# A nanobody against a DeoR-like sensor domain

An arginine on one of the target's helices meets the nanobody's framework, away from the loops that antibodies usually use for recognition. It belongs to a site rich in charged residues on a DeoR-like transcriptional repressor C-terminal sensor domain-containing protein from Eubacteriales, and the sequence shown may be just one domain of that protein. All structures and outcomes here come from computed predictions of the interface, with no affinity measured.

Target sequence: MSRFHYDKAFFGASAVDASFGASATREIEAAVKRCVYANVEESYLLADHTKFGKKNLIKYNDVSEYQLIFTDEELETEQKNKVIRQGGRFCE

Starting nanobody: QVQLQESGGGLVQPGGSLRLSCAASGTTVSENNMGWYRQAPGKERELVASIDPRGRTRYAESVEGRFTISRDNVKNTLYLQMNSLKPEDTAMYYCRDLGDTSWGQGTQVTVSS

This is the structural model for those sequences.
Amino acid sequence: MSRFHYDKAFFGASAVDASFGASATREIEAAVKRCVYANVEESYLLADHTKFGKKNLIKYNDVSEYQLIFTDEELETEQKNKVIRQGGRFCE
Amino acid sequence: QVQLQESGGGLVQPGGSLRLSCAASGTTVSENNMGWYRQAPGKERELVASIDPRGRTRYAESVEGRFTISRDNVKNTLYLQMNSLKPEDTAMYYCRDLGDTSWGQGTQVTVSS
Repeated sequence: MSRFHYDKAFFGASAVDASFGASATREIEAAVKRCVYANVEESYLLADHTKFGKKNLIKYNDVSEYQLIFTDEELETEQKNKVIRQGGRFCE
Repeated sequence: QVQLQESGGGLVQPGGSLRLSCAASGTTVSENNMGWYRQAPGKERELVASIDPRGRTRYAESVEGRFTISRDNVKNTLYLQMNSLKPEDTAMYYCRDLGDTSWGQGTQVTVSS
């Protein structure tokens, strides 16, 4: 397999906790996401409000590692602020 | 097993400067996202600054323009240069590999006259 670089990747998540970060229930899923993250220049998180405040077993990224986080209008201000204090950045 | 040893904290007057150091083992500071966090008494830890493997940096709004994160890849060491210090910067400061879940002991920074 040749070595290559991607410019941007957009990641979904099922669980995003402000302090723990993005996490998965399966090691394979977490490992793939860490690998893709390591090979792109810019990483973006896509997670609707239902994914925040949740924690699965296996962390694969900190919220501060994404260039921007995309969410919906329903994410509560306090949850958003917790993520911002941990270094996350939101896009509207 | 990531091991991180913070140092360089101390008592300093407002407007002063300090440089924090973090000697790392079990992780490579040039290959991982690294960051400095702080925790004031009675408050949650918050991210102060981070640097990724490509050298891109981020800062909390409260410290931008005053603090600079950097690293020395030969010494495997992370730094935080803190200038124009204010009393509200008083906190325990921690370095961290952002992919890891453990925390070190930290180094205390106290800004007071």

Numbering runs sequentially along each chain rather than following an antibody scheme. The arginine is the target's Arg85, which forms a salt bridge with the binder's Glu44 and a backbone hydrogen bond with the binder's Leu47. The binding loops, CDR1, CDR2 and CDR3, reach other target residues, including Tyr37, Glu41, Lys59, Asp62, Glu65 and Arg89.

Each mutant carries one swap in the binder and is compared with the reference, the best design up to that point.

## 1. What does Leu98Ile do in CDR3?

Prediction: Affinity rises, and the mutant becomes the reference. Isoleucine packs against the target's Asp62 and Glu65 as leucine does, but the backbone hydrogen bond from this position to the target's Lys59 disappears. Elsewhere, the binder's Glu46 gains packing on the target's Arg85, while the binder's Arg54 loses a hydrogen bond to the backbone of the target's Val40. Branching nearer the backbone may settle the loop differently, though this mix of gains and losses offers no clear explanation.

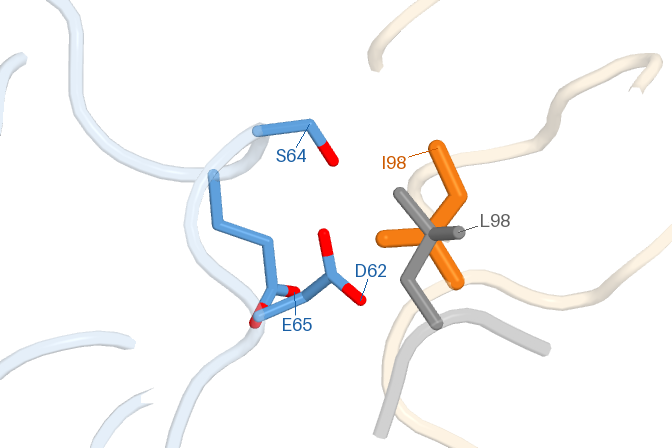
Leu98Ile beside the target's Asp62, Ser64 and Glu65, with the old side chain gray, the new one orange and target residues blue. The close-ups each come from a single predicted structure, whose polar contacts are dashed; only those that persist from model to model count as bonds in the text.

## 2. How does Glu31Leu in CDR1 affect binding?

Prediction: The swap is expected to weaken binding and is dropped. Neither glutamate nor leucine keeps steady contact with the target, so the interface does not account for the result. Replacing a charged side chain with a greasy one could disturb the loop itself.

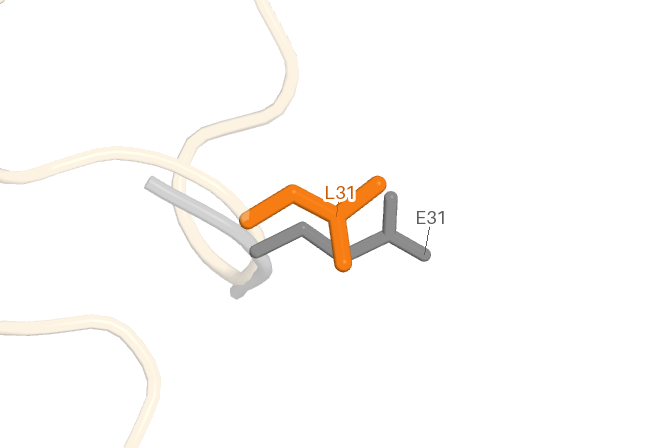
Glu31Leu, with no target residue close enough to be drawn.

## 3. What follows from Asn32His, one step along CDR1?

Prediction: Affinity stays about level, and the reference keeps asparagine. Neither side chain has a lasting partner on the target, which probably leaves little to gain or lose from exchanging an amide for a ring.

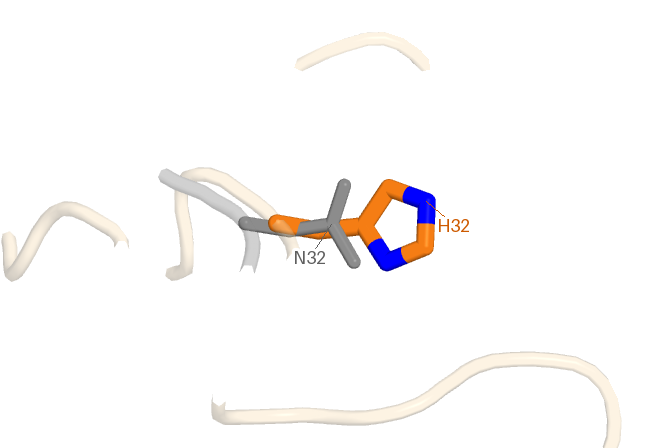
Asn32His, with no target residue near enough to show.

## 4. What happens with Arg54Gln in CDR2?

Prediction: Modelled affinity falls sharply, so arginine stays. In the reference it lies against the target's Glu41 and forms a salt bridge with it. With glutamine, the nanobody has no reliable placement on the target. The new side chain is both neutral and smaller, so this swap cannot separate the value of the charge from that of the packing surface.

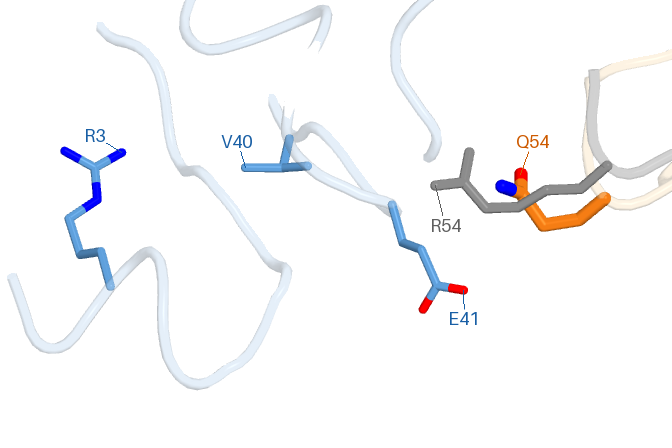
Arg54Gln with the target's Arg3, Val40 and Glu41.

## 5. How does Gly99Tyr fare in CDR3?

Prediction: Binding is computed to be much weaker, and the swap is discarded. Glycine makes no steady target contact, yet tyrosine leaves the whole binding arrangement uncertain. A large ring may crowd the interface, or the loop may need a backbone bend that glycine adopts more easily.

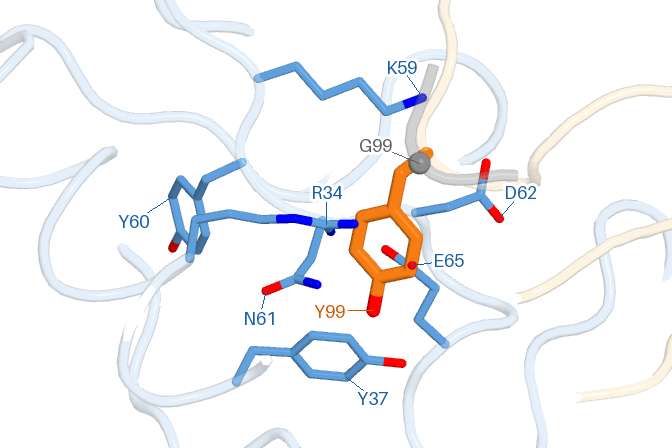
Gly99Tyr laid onto the earlier design's pose, near target residues including Arg34, Tyr37, Lys59, Asp62 and Glu65.

## 6. What is the effect of Arg96Asn in CDR3?

Prediction: Affinity drops steeply, and the reference stands. Arginine forms a salt bridge with the target's Asp62 while sitting near the like charge of the target's Lys59. Asparagine removes the positive charge, and no dependable model of the complex emerges. The attraction to Asp62 seems to matter more than any repulsion from Lys59.

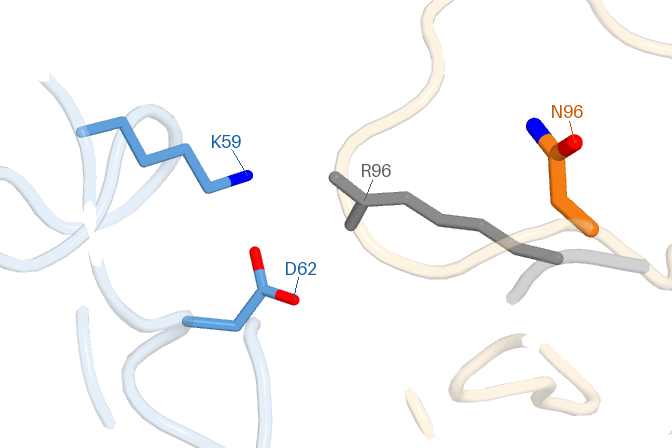
Arg96Asn beside the target's Lys59 and Asp62.

## 7. What does Arg58Gln do in CDR2?

Prediction: This swap is predicted to weaken binding and is not kept. Arginine hydrogen-bonds to the target's backbone at Ser64 and Tyr66, and packs against the target's Arg89 despite their shared charge. Glutamine keeps that packing and hydrogen-bonds to Arg89, but loses the backbone bonds. Those bonds appear to be worth more than relief from the like charge.

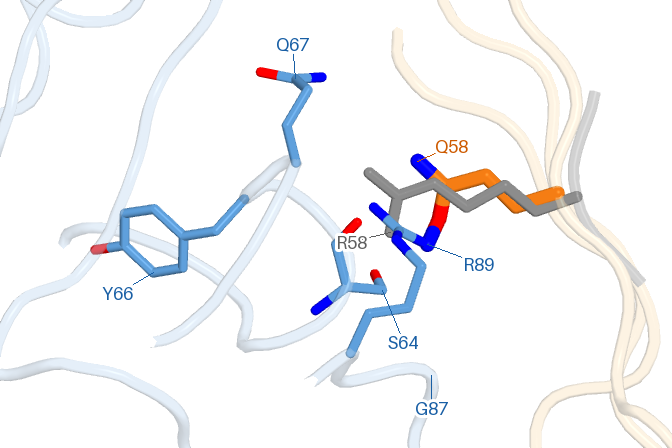
Arg58Gln among the target's Ser64, Tyr66, Gln67, Gly87 and Arg89.

## 8. How does Arg58Phe compare at the same CDR2 position?

Prediction: Affinity falls, so the reference retains arginine. Phenylalanine rests on the target's Gly87 and Arg89, but its ring cannot donate hydrogen bonds to the backbone of Ser64 and Tyr66. Aromatic rings often sit well against arginine, yet packing apparently does not repay the lost polar contacts here.

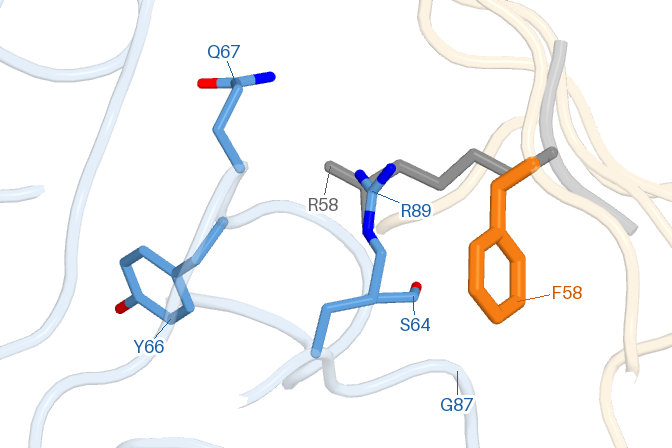
Arg58Phe among the target's Ser64, Tyr66, Gln67, Gly87 and Arg89.

## 9. What comes of Asp100Ser in CDR3?

Prediction: The swap is expected to strengthen binding, and it joins Leu98Ile in the reference. Aspartate only grazes the target's Lys59, and serine has no steady target contact. No new interaction explains the gain, though a small neutral residue may suit the loop better than a charge without a firm partner.

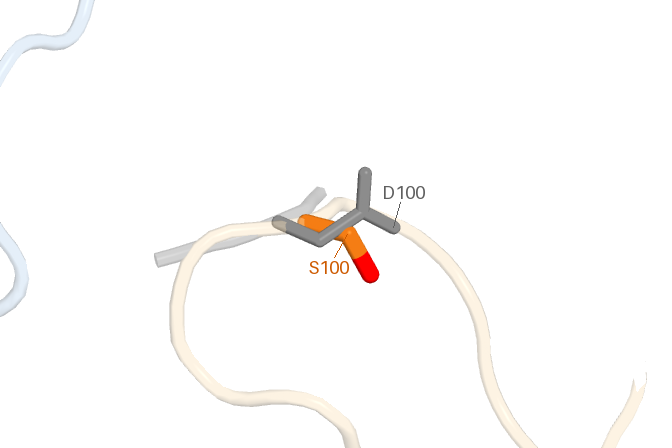
Asp100Ser, with no target residue within drawing range.

## 10. How does Arg96His in CDR3 change the picture?

Prediction: Computed affinity falls a long way, and arginine remains. The salt bridge to the target's Asp62 gives way to a glancing touch. Histidine is shorter and mostly uncharged at neutral pH, which probably makes it a poor partner for that carboxylate.

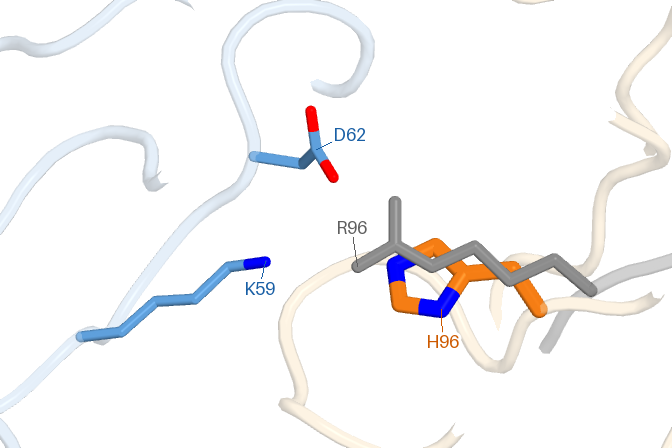
Arg96His beside the target's Lys59 and Asp62.

## 11. What does Arg96Gln do there?

Prediction: Binding is modelled as far weaker, leaving the reference unchanged. Glutamine reaches further than asparagine and can donate hydrogen bonds, but it cannot reproduce arginine's salt bridge with the target's Asp62. The nanobody's position becomes uncertain, suggesting that polarity alone is insufficient.

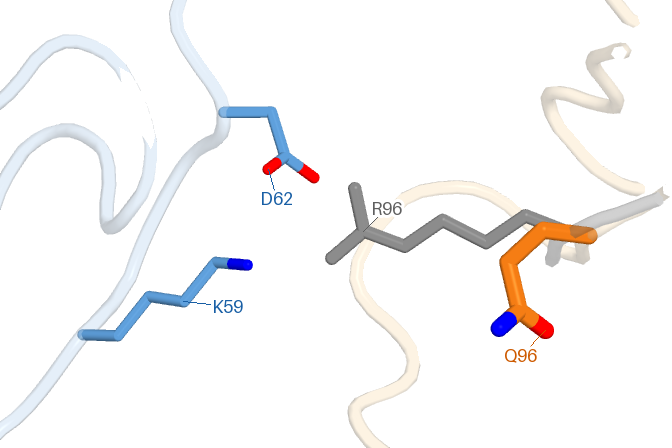
Arg96Gln beside the target's Lys59 and Asp62.

## 12. What about Arg96Leu?

Prediction: Affinity declines sharply, and this CDR3 swap is set aside. Leucine offers neither charge nor side-chain hydrogen bonds in place of the pairing with the target's Asp62, and no trustworthy complex results. A hydrocarbon side chain is likely ill suited to the charged surroundings of Asp62 and Lys59.

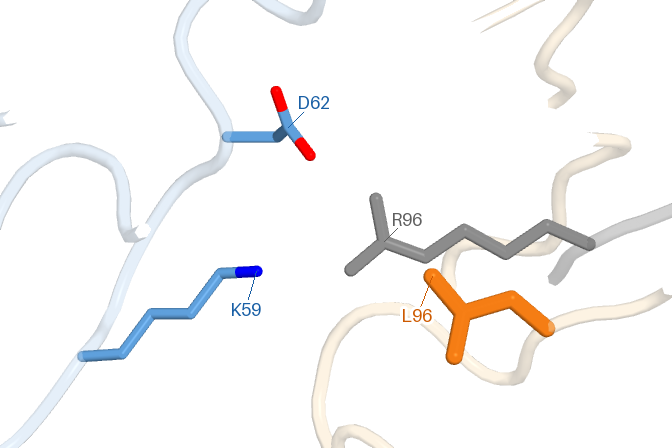
Arg96Leu beside the target's Lys59 and Asp62.

## 13. How does Arg58Gln fare now that the reference carries Ser100?

Prediction: Affinity falls again, so CDR2 keeps its arginine. In this reference, Arg58 hydrogen-bonds to the target's backbone at Ser64, Tyr66 and Gly87. Glutamine keeps the Gly87 bond, adds one to the target's Arg89 and packs on both, but misses Ser64 and Tyr66. Every replacement at this position loses those partners, which points to them as the likely cause.

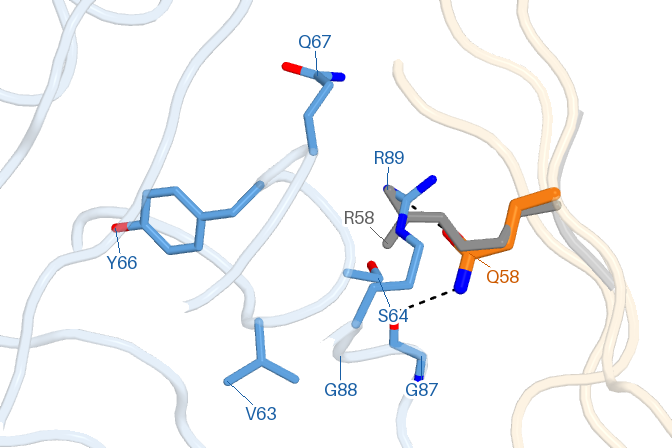
Arg58Gln with target residues including Ser64, Tyr66, Gly87 and Arg89.

## 14. What results from Arg96Tyr in CDR3?

Prediction: The swap is predicted to weaken binding greatly and is not adopted. Tyrosine brings bulk and a hydroxyl group, but no charge for a salt bridge to the target's Asp62, and the nanobody finds no convincing placement. With amide, aliphatic and aromatic replacements all faring poorly, arginine's combination of reach and positive charge is probably what counts.

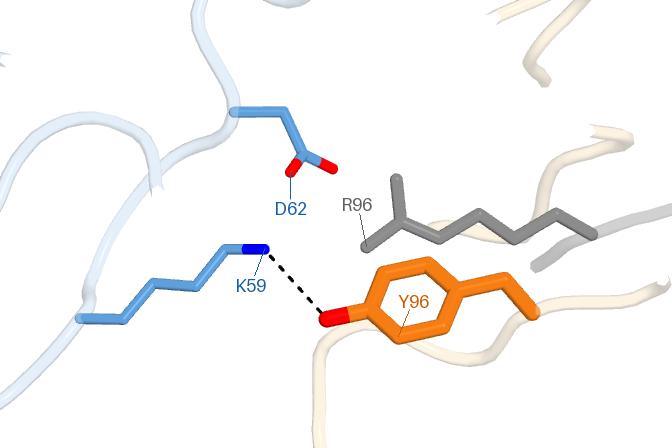
Arg96Tyr beside the target's Lys59 and Asp62.

## 15. What does Thr101Asp do in CDR3?

Prediction: Affinity rises, and the reference takes up the swap alongside Leu98Ile and Asp100Ser. Threonine packs on the target's Phe20 and Lys59 in the starting design, but has no steady contact by this stage. Aspartate forms a salt bridge with Lys59, the likely source of the gain. Placement seems important, since an aspartate at position 100 only brushes the same lysine.

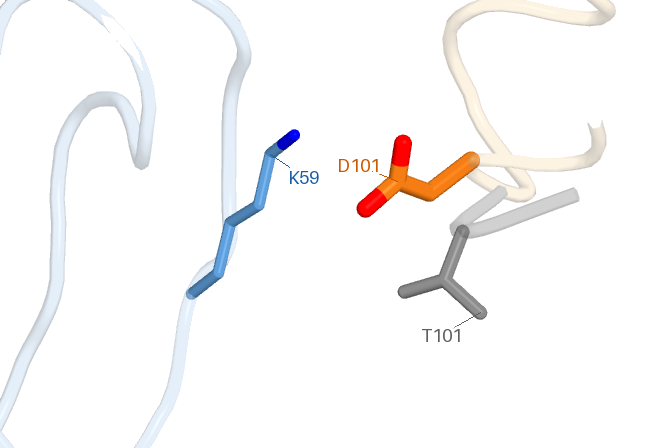
Thr101Asp beside the target's Lys59.

## 16. How does Asn32His behave with Asp101 in place?

Prediction: Affinity is essentially unchanged, and the swap is not carried forward. As before, neither residue at this CDR1 position holds a steady contact with the target. The changes in CDR3 appear to give it no new role.

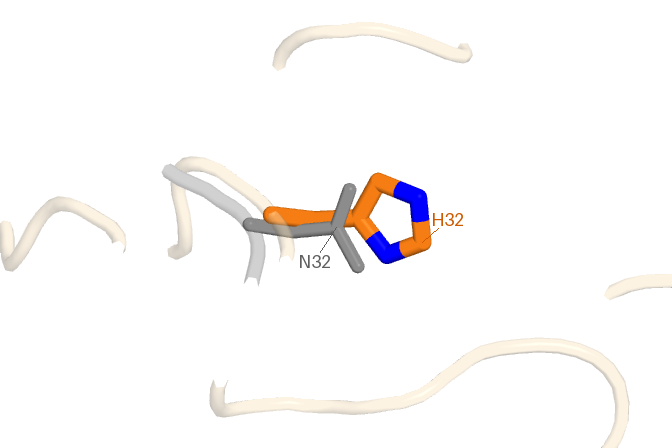
Asn32His, with no target residue close enough to appear.

## 17. What is the effect of Asn33Phe in CDR1?

Prediction: Expected affinity falls, so asparagine stays. Its amide hydrogen-bonds to the target's Tyr37 and Glu65, and it also packs against Glu65. Phenylalanine preserves only the packing. The lost bonds probably explain the decline, as a nonpolar ring cannot satisfy a hydroxyl or a carboxylate the way an amide can.

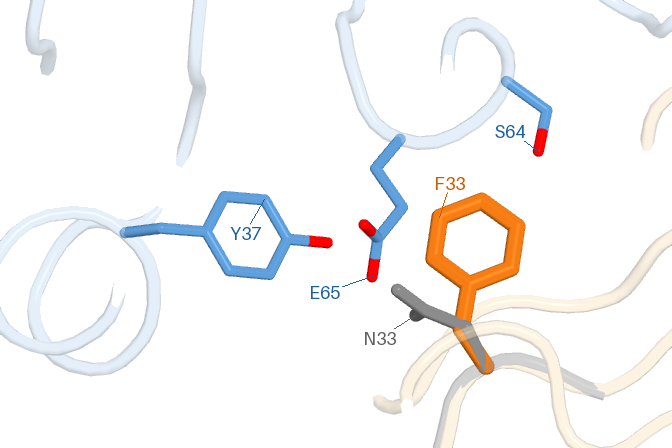
Asn33Phe with the target's Tyr37, Ser64 and Glu65.

## 18. What happens with Arg54Trp in CDR2?

Prediction: Affinity holds roughly steady, and the reference keeps arginine. Tryptophan gives up the salt bridge with the target's Glu41, but still packs against that residue and also covers the target's Val40. Its broad ring may make up in surface what it lacks in charge. Read alongside Arg54Gln, this suggests that a positive charge is optional here if the replacement packs well enough.

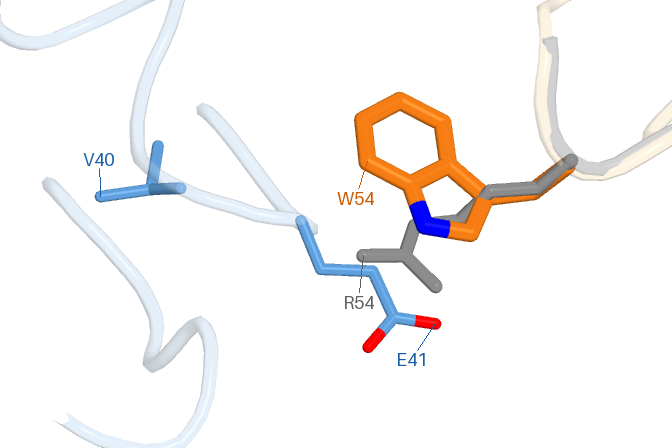
Arg54Trp beside the target's Val40 and Glu41.

## Which design comes out best?

The best design is Leu98Ile + Asp100Ser + Thr101Asp, with all its swaps in CDR3. Its predicted affinity is far above that of the starting nanobody, and its interface is modelled with confidence.

Final nanobody: QVQLQESGGGLVQPGGSLRLSCAASGTTVSENNMGWYRQAPGKERELVASIDPRGRTRYAESVEGRFTISRDNVKNTLYLQMNSLKPEDTAMYYCRDIGSDSWGQGTQVTVSS

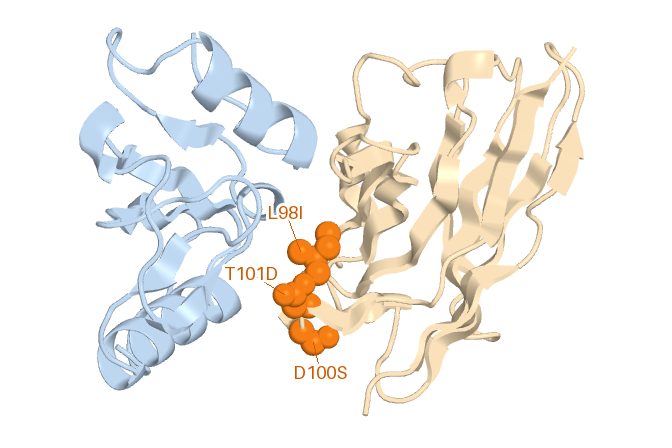
The whole final complex, with the target pale blue, the binder pale orange and the side chains that differ from the start as orange spheres.

## What does this target want from a binder?

The predictions favor well-placed charges in CDR3: the binder's Arg96 against the target's Asp62, and the binder's Asp101 against the target's Lys59. Between them, they favor isoleucine at 98, packing on the target's Asp62 and Glu65, followed by glycine at 99 and serine at 100.

In the other loops, they favor hydrogen-bonding side chains, with the binder's Asn33 meeting the target's Tyr37 and Glu65, and the binder's Arg58 reaching the backbone of the target's Ser64, Tyr66 and Gly87. Position 54 seems to need a large side chain against the target's Glu41, either arginine or tryptophan. The binder's framework residues 44 to 47 engage the target's Arg85 to Gly87, and the binder's Arg56 bonds to the backbone of Glu41, though no swap tests their importance.

The largest predicted losses come from replacing Arg96, or from putting glutamine at 54 or tyrosine at 99. The predictions also argue against leucine at 31, phenylalanine at 33, and glutamine or phenylalanine at 58. A nearby like charge is not reason enough to remove an arginine here, since the salt bridge or backbone hydrogen bonds it supplies appear to be worth more.